# Fitting a helical minibinder to acylphosphatase

This site on acylphosphatase poses a problem in mixed chemistry: an aromatic ring lies beside a glycine-containing loop, among positively charged side chains. Covering the ring means excluding water, yet each nearby charge needs either water or a partner.

Target sequence: MLCHFSIPCVSDSMATGSGNVGSKETTNVSFVSCDFEVFGTVQGVFFRKHTQKEATKLNLVGWVKNASSGTVQGHMEGRKDNINKMKTWLRTTGSPKSKITKADFSNEKTITQLNGTSFNVNK

Starting binder, 92 residues: MKKIIKLRDEHKKEIDPEGNPELIKAFKKFYDHIEKEKKLNKFDEDKALKFRDDVEKVYGDNFPAKSLLDDIFDELEDLLLEKEEEEEEEED

A model of the two together, with the target as the first chain:
Amino acid sequence: MLCHFSIPCVSDSMATGSGNVGSKETTNVSFVSCDFEVFGTVQGVFFRKHTQKEATKLNLVGWVKNASSGTVQGHMEGRKDNINKMKTWLRTTGSPKSKITKADFSNEKTITQLNGTSFNVNK
Amino acid sequence: MKKIIKLRDEHKKEIDPEGNPELIKAFKKFYDHIEKEKKLNKFDEDKALKFRDDVEKVYGDNFPAKSLLDDIFDELEDLLLEKEEEEEEEED
Repeated sequence: MLCHFSIPCVSDSMATGSGNVGSKETTNVSFVSCDFEVFGTVQGVFFRKHTQKEATKLNLVGWVKNASSGTVQGHMEGRKDNINKMKTWLRTTGSPKSKITKADFSNEKTITQLNGTSFNVNK
Repeated sequence: MKKIIKLRDEHKKEIDPEGNPELIKAFKKFYDHIEKEKKLNKFDEDKALKFRDDVEKVYGDNFPAKSLLDDIFDELEDLLLEKEEEEEEEED
């Protein structure tokens, strides 16, 4: 009688595979990568400095530079919500003395890993 | 880059192509102010923009030295960014 004590029986309820944390290990983190070009009175008004500060505040990585054409060009990557906020800032706000006539965005794509750790000002 | 921040004879000709010595005097005071703030390691962006605004109020948006002023402010921006990086590195 006692020698046939029940083996620790794996009940059928254990066979349900308690779909635990492991099945959620696949990350859903995605970022947006985007290029921009801003037109107007955007050079000589500290636009690059203010762009860096705003992008850093929004946890974006990338870079900004003054183009020889008179525009400001750059690249930004980050979470979609923050990219959208930055697009609005680049269209409507900029630095205090800037006058933005338009902002173009191109090469927008979804990426899974940021290509950098900071937002830099380039010459 | 510091060539543009420092007032030179070629800049004076660009600023005063029609004999406007008051514009030359204004730029010289501005250059002297920038030099003092570099030594004090504090720079007021608003004061620099006010100088630009004051020049444009007197001479309009299309004065002869506008391109030079744009270049000066671009180099000033580069200098400010370089100073901020140096200060952060020295602290840590």

Every structure and binding effect described here is a computational prediction, not a measurement. Each design makes a few swaps in the reference, the best binder so far. The starting binder meets the target with its helices 3 and 4.

## Around the target's F46 and K49

Design 1 swaps L to E at position 49 and L to A at position 76. Both leucines rest against the target's F46, and L49 also touches its V45 and K97. The variant is predicted to bind worse. It has no reliable bound arrangement, plausibly because a charged group and a short methyl make poor cover for an aromatic ring.

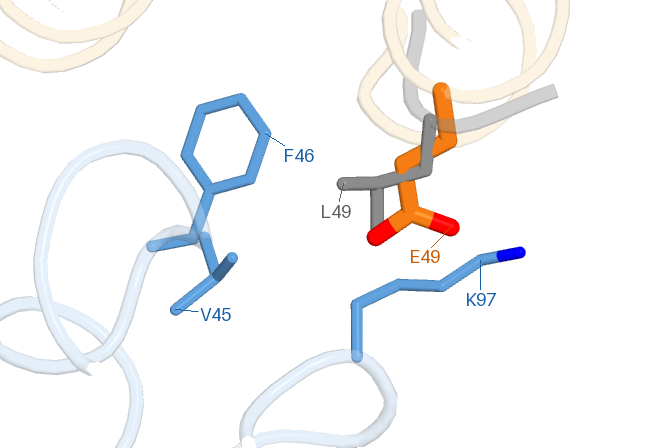
L to E at position 49 near the target's V45, F46 and K97, with the old side chain gray, the new one orange and target residues blue. In every panel, a dashed line is a polar contact in that particular model; the text follows the consensus of the predictions, so the two can differ.

Design 2 swaps L to F at position 76 and L to S at position 80, both contacts of the target's F46. In a word, the predicted effect is unfavorable. The complex is too uncertain to assign contacts. Phenylalanine may crowd the ring, or serine may leave it exposed.

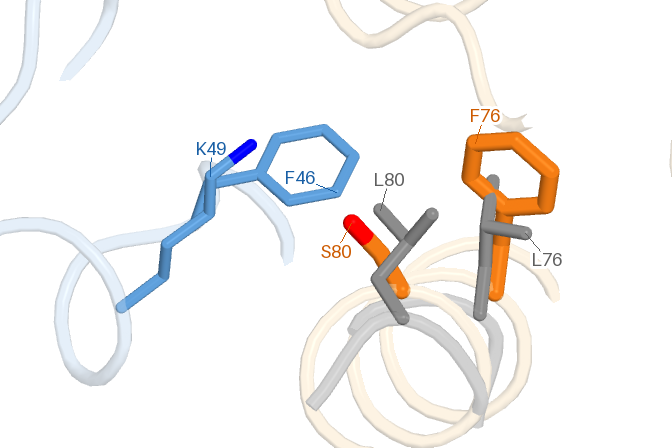
L to F at position 76 and L to S at position 80, with the target's F46 and K49.

Design 3 swaps E to R at position 45 and L to F at position 81. E45 lies against the target's F46 and H50, hydrogen bonds to that histidine and forms a salt bridge with K49. L81 touches the target's K49 and V121. Of the two binders, the reference is predicted to be far better. The variant finds no convincing placement. Arginine could repel the lysine that glutamate attracts, though the bulkier phenylalanine may share the blame.

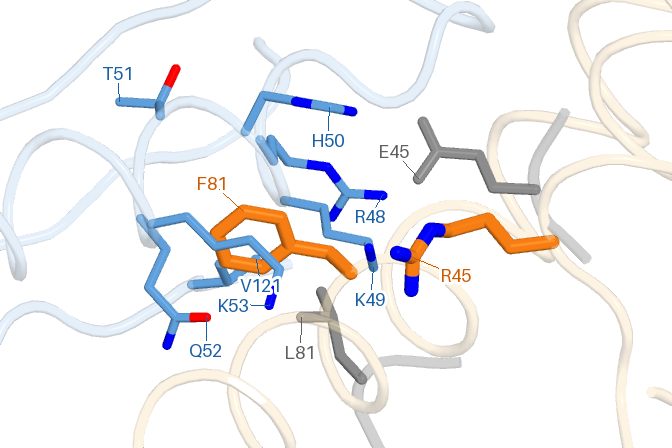
E to R at position 45 and L to F at position 81, overlaid on the reference pose near the target's K49, H50 and V121.

Design 4 swaps E to A at position 45, E to D at position 82 and E to P at position 84. E45 and E84 both pair with the target's K49, while E82 has no lasting contact. Predicted recognition is poorer than in the reference. The binding geometry is unresolved, but the lysine necessarily loses both acidic partners, and proline may distort helix 4.

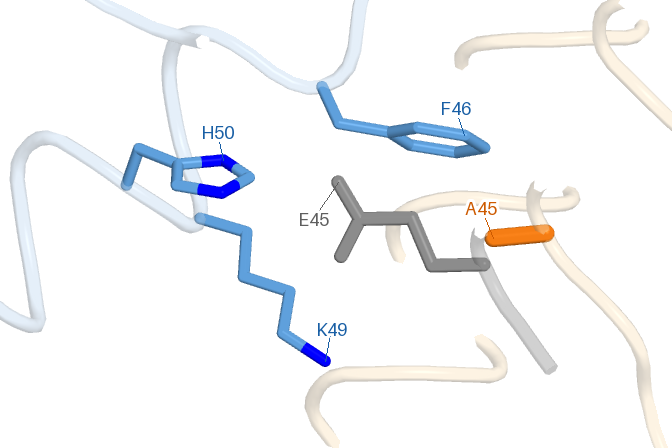
E to A at position 45, with the target's F46, K49 and H50.

Design 5 swaps E to K at position 45 and L to I at position 81, again altering two neighbors of the target's K49. Its predicted affinity trails that of the reference. No dependable complex emerges. Charge reversal is a likely cause, although isoleucine, branched close to the backbone, also suits a helix less well than leucine.

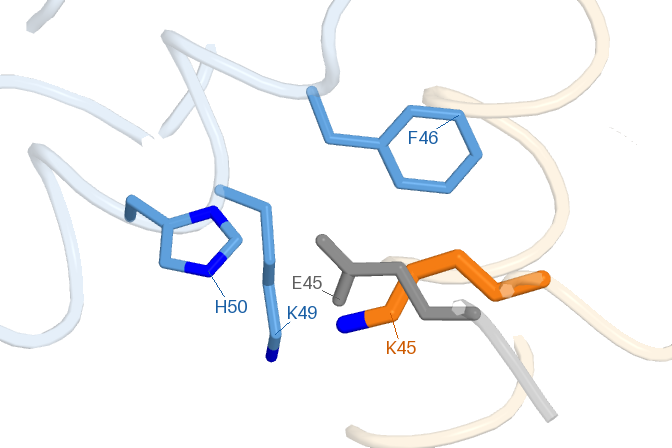
E to K at position 45, with the target's F46, K49 and H50.

Design 6 swaps D to E at position 78 and L to W at position 80. D78 pairs with the target's R48 and touches its K123, while L80 lies on its F46. Predicted affinity holds about steady, and the reference stays. E78 now forms its salt bridge with K123. W80 only grazes the target's ring, but the binder's F43 comes into contact with it, so gains may offset losses.

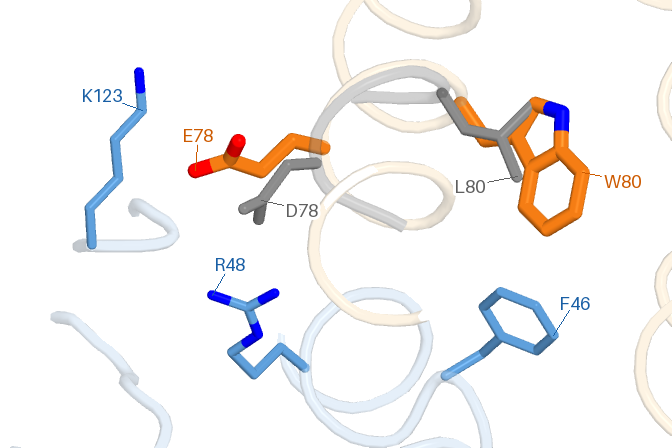
D to E at position 78 and L to W at position 80, with the target's F46, R48 and K123.

Design 7 swaps E to Y at position 45, the partner of the target's K49 and H50, and E to A at position 82, which has no stable contact. The variant is expected to bind worse. Its placement is uncertain. Tyrosine can hydrogen bond but lacks the charge for a salt bridge, making position 45 the likelier cause.

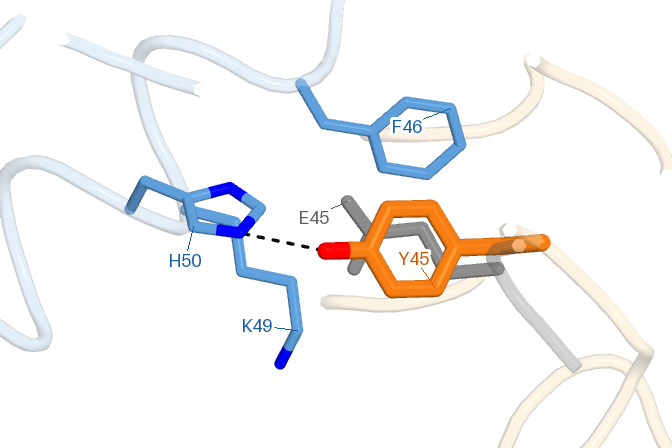
E to Y at position 45, with the target's F46, K49 and H50.

## Helix 4 and the target's G44 loop

Design 8 swaps I to W at position 4 and D to N at position 74. I4, in helix 1, makes no regular contact with the target. D74 has a backbone hydrogen bond with the target's R48 and another hydrogen bond with its N66. Put briefly, predicted binding is far better, and this design becomes the reference.

N74 keeps both bonds and adds one to the backbone of the target's G44. The binder's R52 also bonds to that backbone, its D70 settles against the same glycine, and its D53 pairs with the target's K97. W4 stays off the interface. The binder seems to seat more closely, either through asparagine's new bond or because tryptophan adjusts the helical bundle.

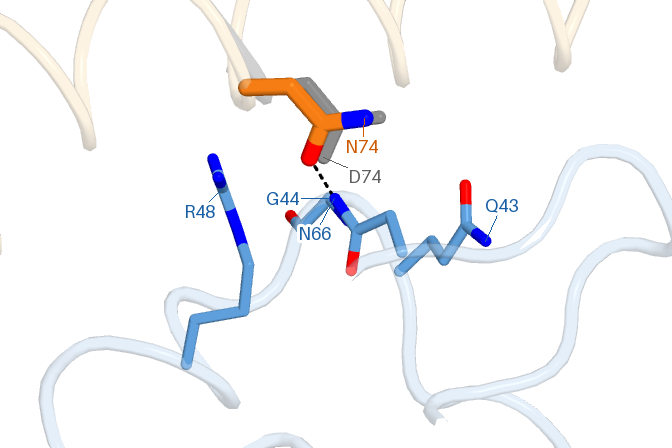
D to N at position 74, with the target's Q43, G44, R48 and N66.

Design 9 swaps E to W at position 45 and D to Y at position 78, the salt-bridge partners of the target's K49 and R48 respectively. Between variant and reference, the prediction strongly favors the reference. No credible complex forms in the model, probably because bulky neutral rings replace acids facing a positive surface.

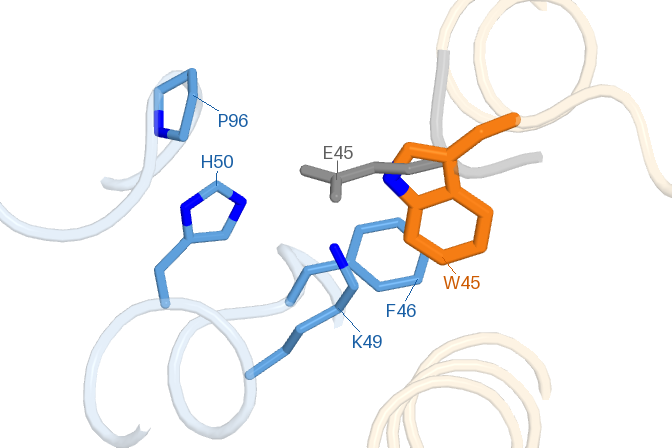
E to W at position 45, overlaid on the reference pose beside the target's F46, K49, H50 and P96.

Design 10 swaps F to L at position 73, N to D at position 74 and E to L at position 84. F73 touches the target's G44 and F46, N74 bonds to its G44, R48 and N66, and E84 pairs with its K49. Predicted recognition improves, and all three swaps enter the reference.

L73 keeps only the glycine contact, and L84 scarcely reaches the lysine. D74 retains all of asparagine's bonds, so the bond to G44 does not require an amide. These contacts do not explain the gain, though a smaller residue at 73 might ease the fit against the loop.

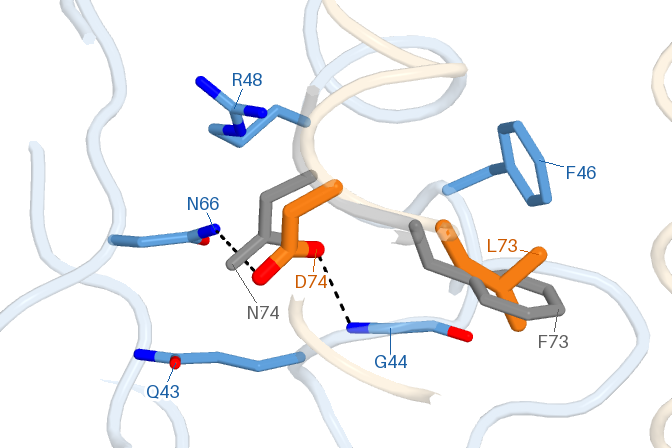
F to L at position 73 and N to D at position 74, with the target's Q43, G44, F46, R48 and N66.

Design 11 swaps I to M at position 72 and D to Q at position 92, neither in sustained contact with the target. Its predicted affinity roughly equals that of the reference, which is retained. The new residues also stay clear of the target, consistent with the lack of effect.

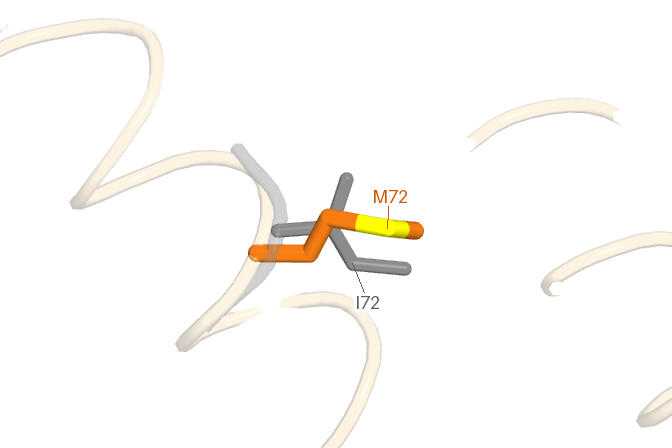
I to M at position 72, with no target residue near enough to draw.

Design 12 swaps D to H at position 70, E to M at position 77 and L to I at position 80. D70 touches the target's Q43 and G44, and L80 its F46. E77 lies along the target's F46, R48 and K49, pairs with the arginine, and hydrogen bonds to the backbone from F47 to K49. Predicted affinity goes down sharply. The variant has no trustworthy pose. Methionine cannot replace a carboxylate that engages both backbone and a positive charge, so position 77 is a strong suspect, although it is not changed alone.

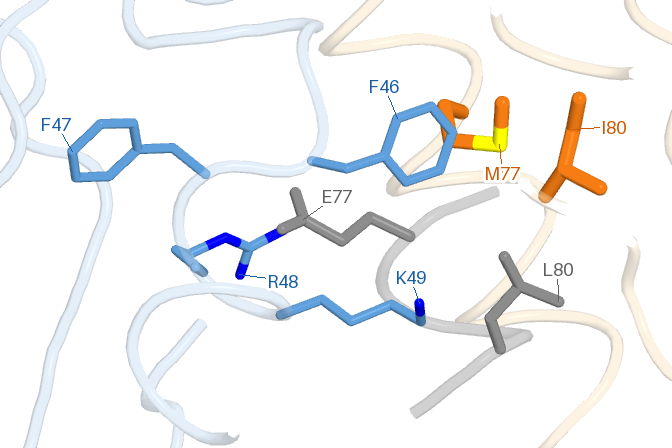
E to M at position 77 and L to I at position 80, overlaid on the reference pose with the target's F46, F47, R48 and K49.

## Helices 3 and 4 and the supporting bundle

Design 13 swaps D to E at position 53 and D to A at position 70. D53 pairs with the target's K97, and D70 rests on its Q43 and G44. The variant is predicted to bind far worse. E53 loses the salt bridge, A70 only brushes the glycine, and the binder's R52 leaves the target's V45. Together these changes suggest a looser hold on this edge of the site.

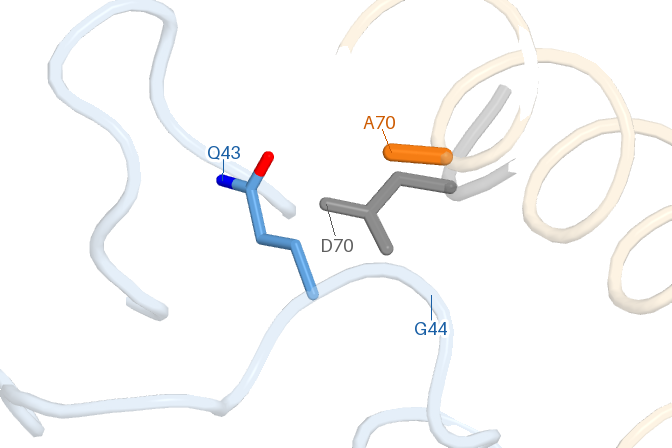
D to A at position 70, with the target's Q43 and G44.

Design 14 swaps L to F at position 49 and L to I at position 76. Both leucines touch the target's F46, and L49 also meets its K97. In short, the predicted result is far worse. The model cannot place the variant with confidence. Since both replacements are hydrophobic, shape probably matters here as well as nonpolar character.

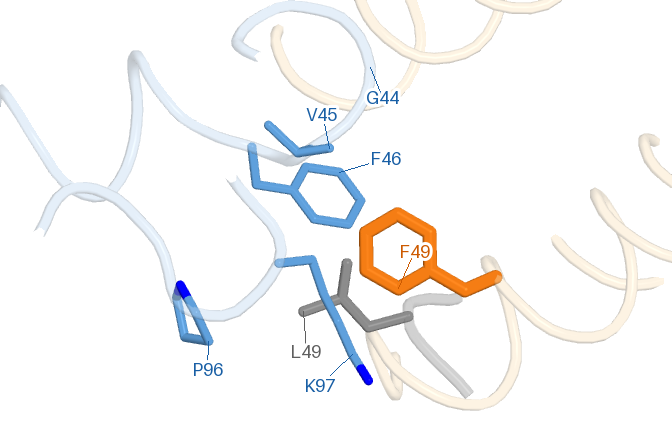
L to F at position 49, with the target's V45, F46, P96 and K97.

Design 15 swaps E to Q at position 56, D to N at position 70 and L to W at position 81. E56 has no persistent contact, D70 touches the target's Q43 and G44, and L81 touches its K49 and V121. Of the two binders, the reference is expected to be much the stronger. The variant's contacts cannot be assigned. Tryptophan may be too large for its place, and losing two acids may weaken attraction to the basic site.

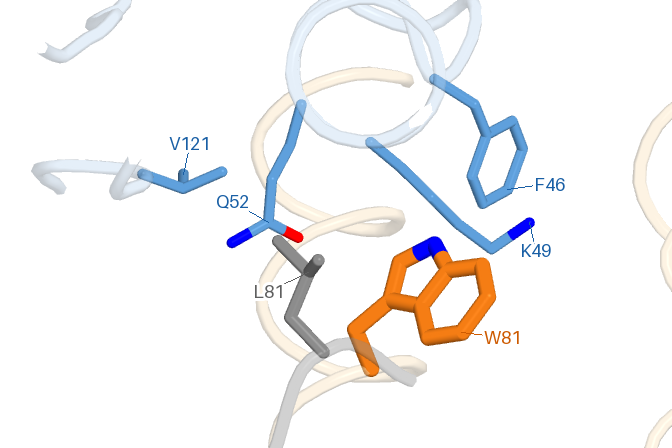
L to W at position 81, overlaid on the reference pose near the target's F46, K49, Q52 and V121.

Design 16 swaps D to A at position 54 and S to K at position 67, neither of which holds a contact with the target. Predicted recognition is improved, and this design becomes the reference. The new residues also lie off the interface, so contacts offer no explanation. Alanine and lysine favor helices more than the residues they replace and may steady helices 3 and 4.

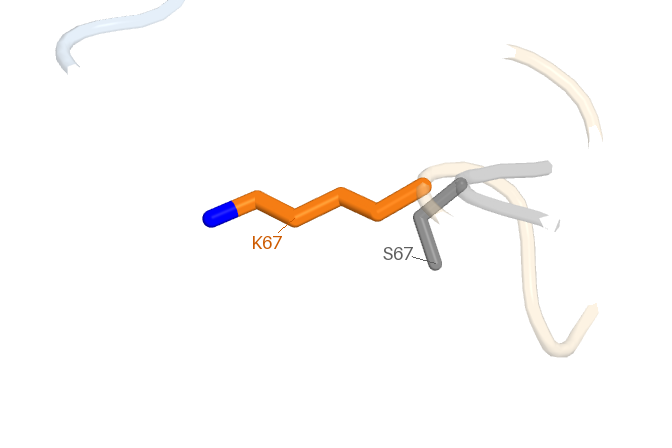
S to K at position 67, with no target residue near enough to draw.

Design 17 swaps H to N at position 11, D to E at position 53 and E to G at position 75. Only D53 engages the target, pairing with its K97. Predicted affinity falls far short of the reference's. Yet E53 keeps the salt bridge this time, and the binder's L49 gains contact with the target's V45. The interface does not account for the loss, which may come from a flexible glycine weakening helix 4.

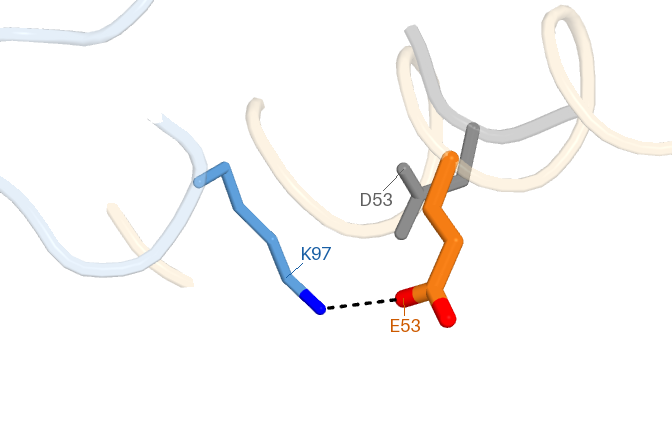
D to E at position 53, with the target's K97.

Design 18 swaps D to T at position 74 and L to N at position 80. D74 bonds to the target's G44, R48 and N66, while L80 touches its F46 and K49. Predicted affinity holds roughly level, so the reference is unchanged. T74 barely reaches its former partners, and the binder's D70 loses the glycine contact. N80 leaves the ring but hydrogen bonds to the lysine, which may compensate.

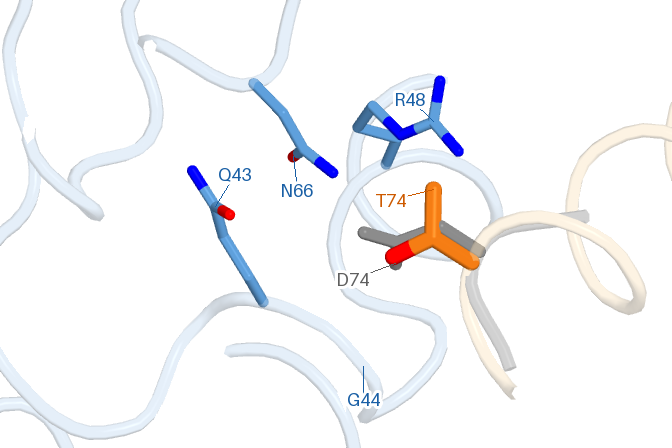
D to T at position 74, with the target's Q43, G44, R48 and N66.

Design 19 swaps P to E at position 17, in a loop, and Y to D at position 31, in helix 2. Neither residue has a regular target contact. The variant is predicted to bind far worse. The new residues remain off the interface, but the binder's L76 loses the target's F46. Removing a rigid proline and a large ring may disturb the bundle that supports the binding helices.

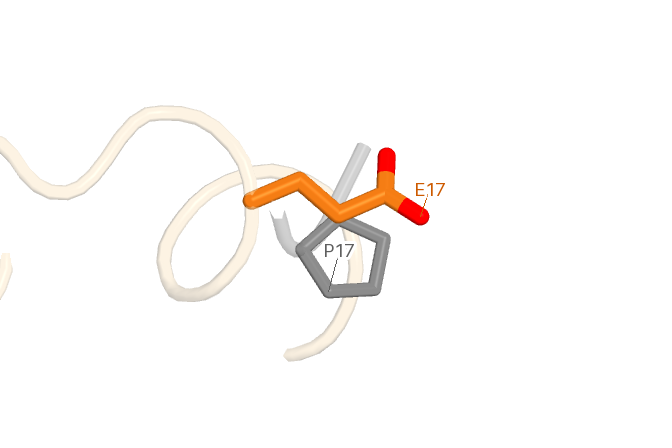
P to E at position 17, with the reference overlaid on the new pose and no target residue near enough to draw.

## What this target wants

The best binder overall is design 16, predicted to bind far better than the start, with a confidently modelled interface. It carries W4, A54, K67, L73 and L84, while position 74 is back to aspartate.

Final binder: MKKWIKLRDEHKKEIDPEGNPELIKAFKKFYDHIEKEKKLNKFDEDKALKFRDAVEKVYGDNFPAKKLLDDILDELEDLLLEKLEEEEEEED

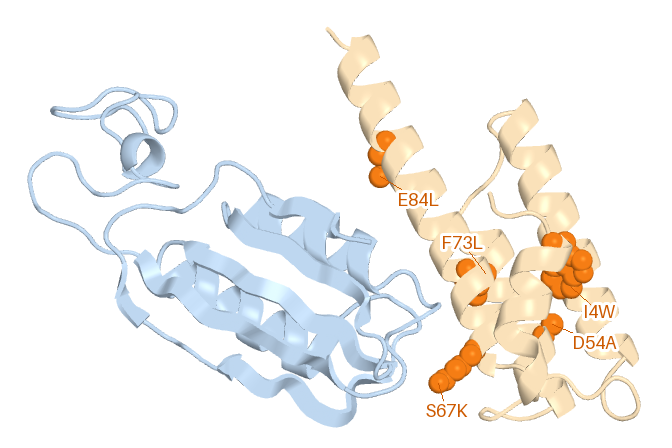
The final complex, with the target pale blue, the binder pale orange and side chains that differ from the start as orange spheres.

Because the swaps come in groups, the lessons for single positions are inferences. The predictions favor compact nonpolar cover for the target's F46, supplied by the binder's A48, L49 and L76, with L81 against the target's K49 and V121. Every design replacing one of these three leucines fares worse. Position 80 is more forgiving, accepting tryptophan or asparagine alongside a second swap.

Around the ring, the predictions favor acids matched to the target's positive charges: E45 for K49, E77 and D78 for R48, D53 for K97 and, in the final model, D61 for K99. The binder's E77 also bonds to target backbone, whereas the acid at 84 is dispensable. At the target's G44 loop, the favored arrangement has the binder's D70 and L73 lying close, with hydrogen bonds from R52 and from aspartate or asparagine at 74.

The predictions argue against neutral or positive residues at binder position 45, giving up the aspartate at 53 or 70 or the glutamate at 77, and bulky rings at 49, 76 or 81. They also disfavor proline or glycine in helix 4 and drastic swaps in the supporting bundle, even where the residue never touches the target.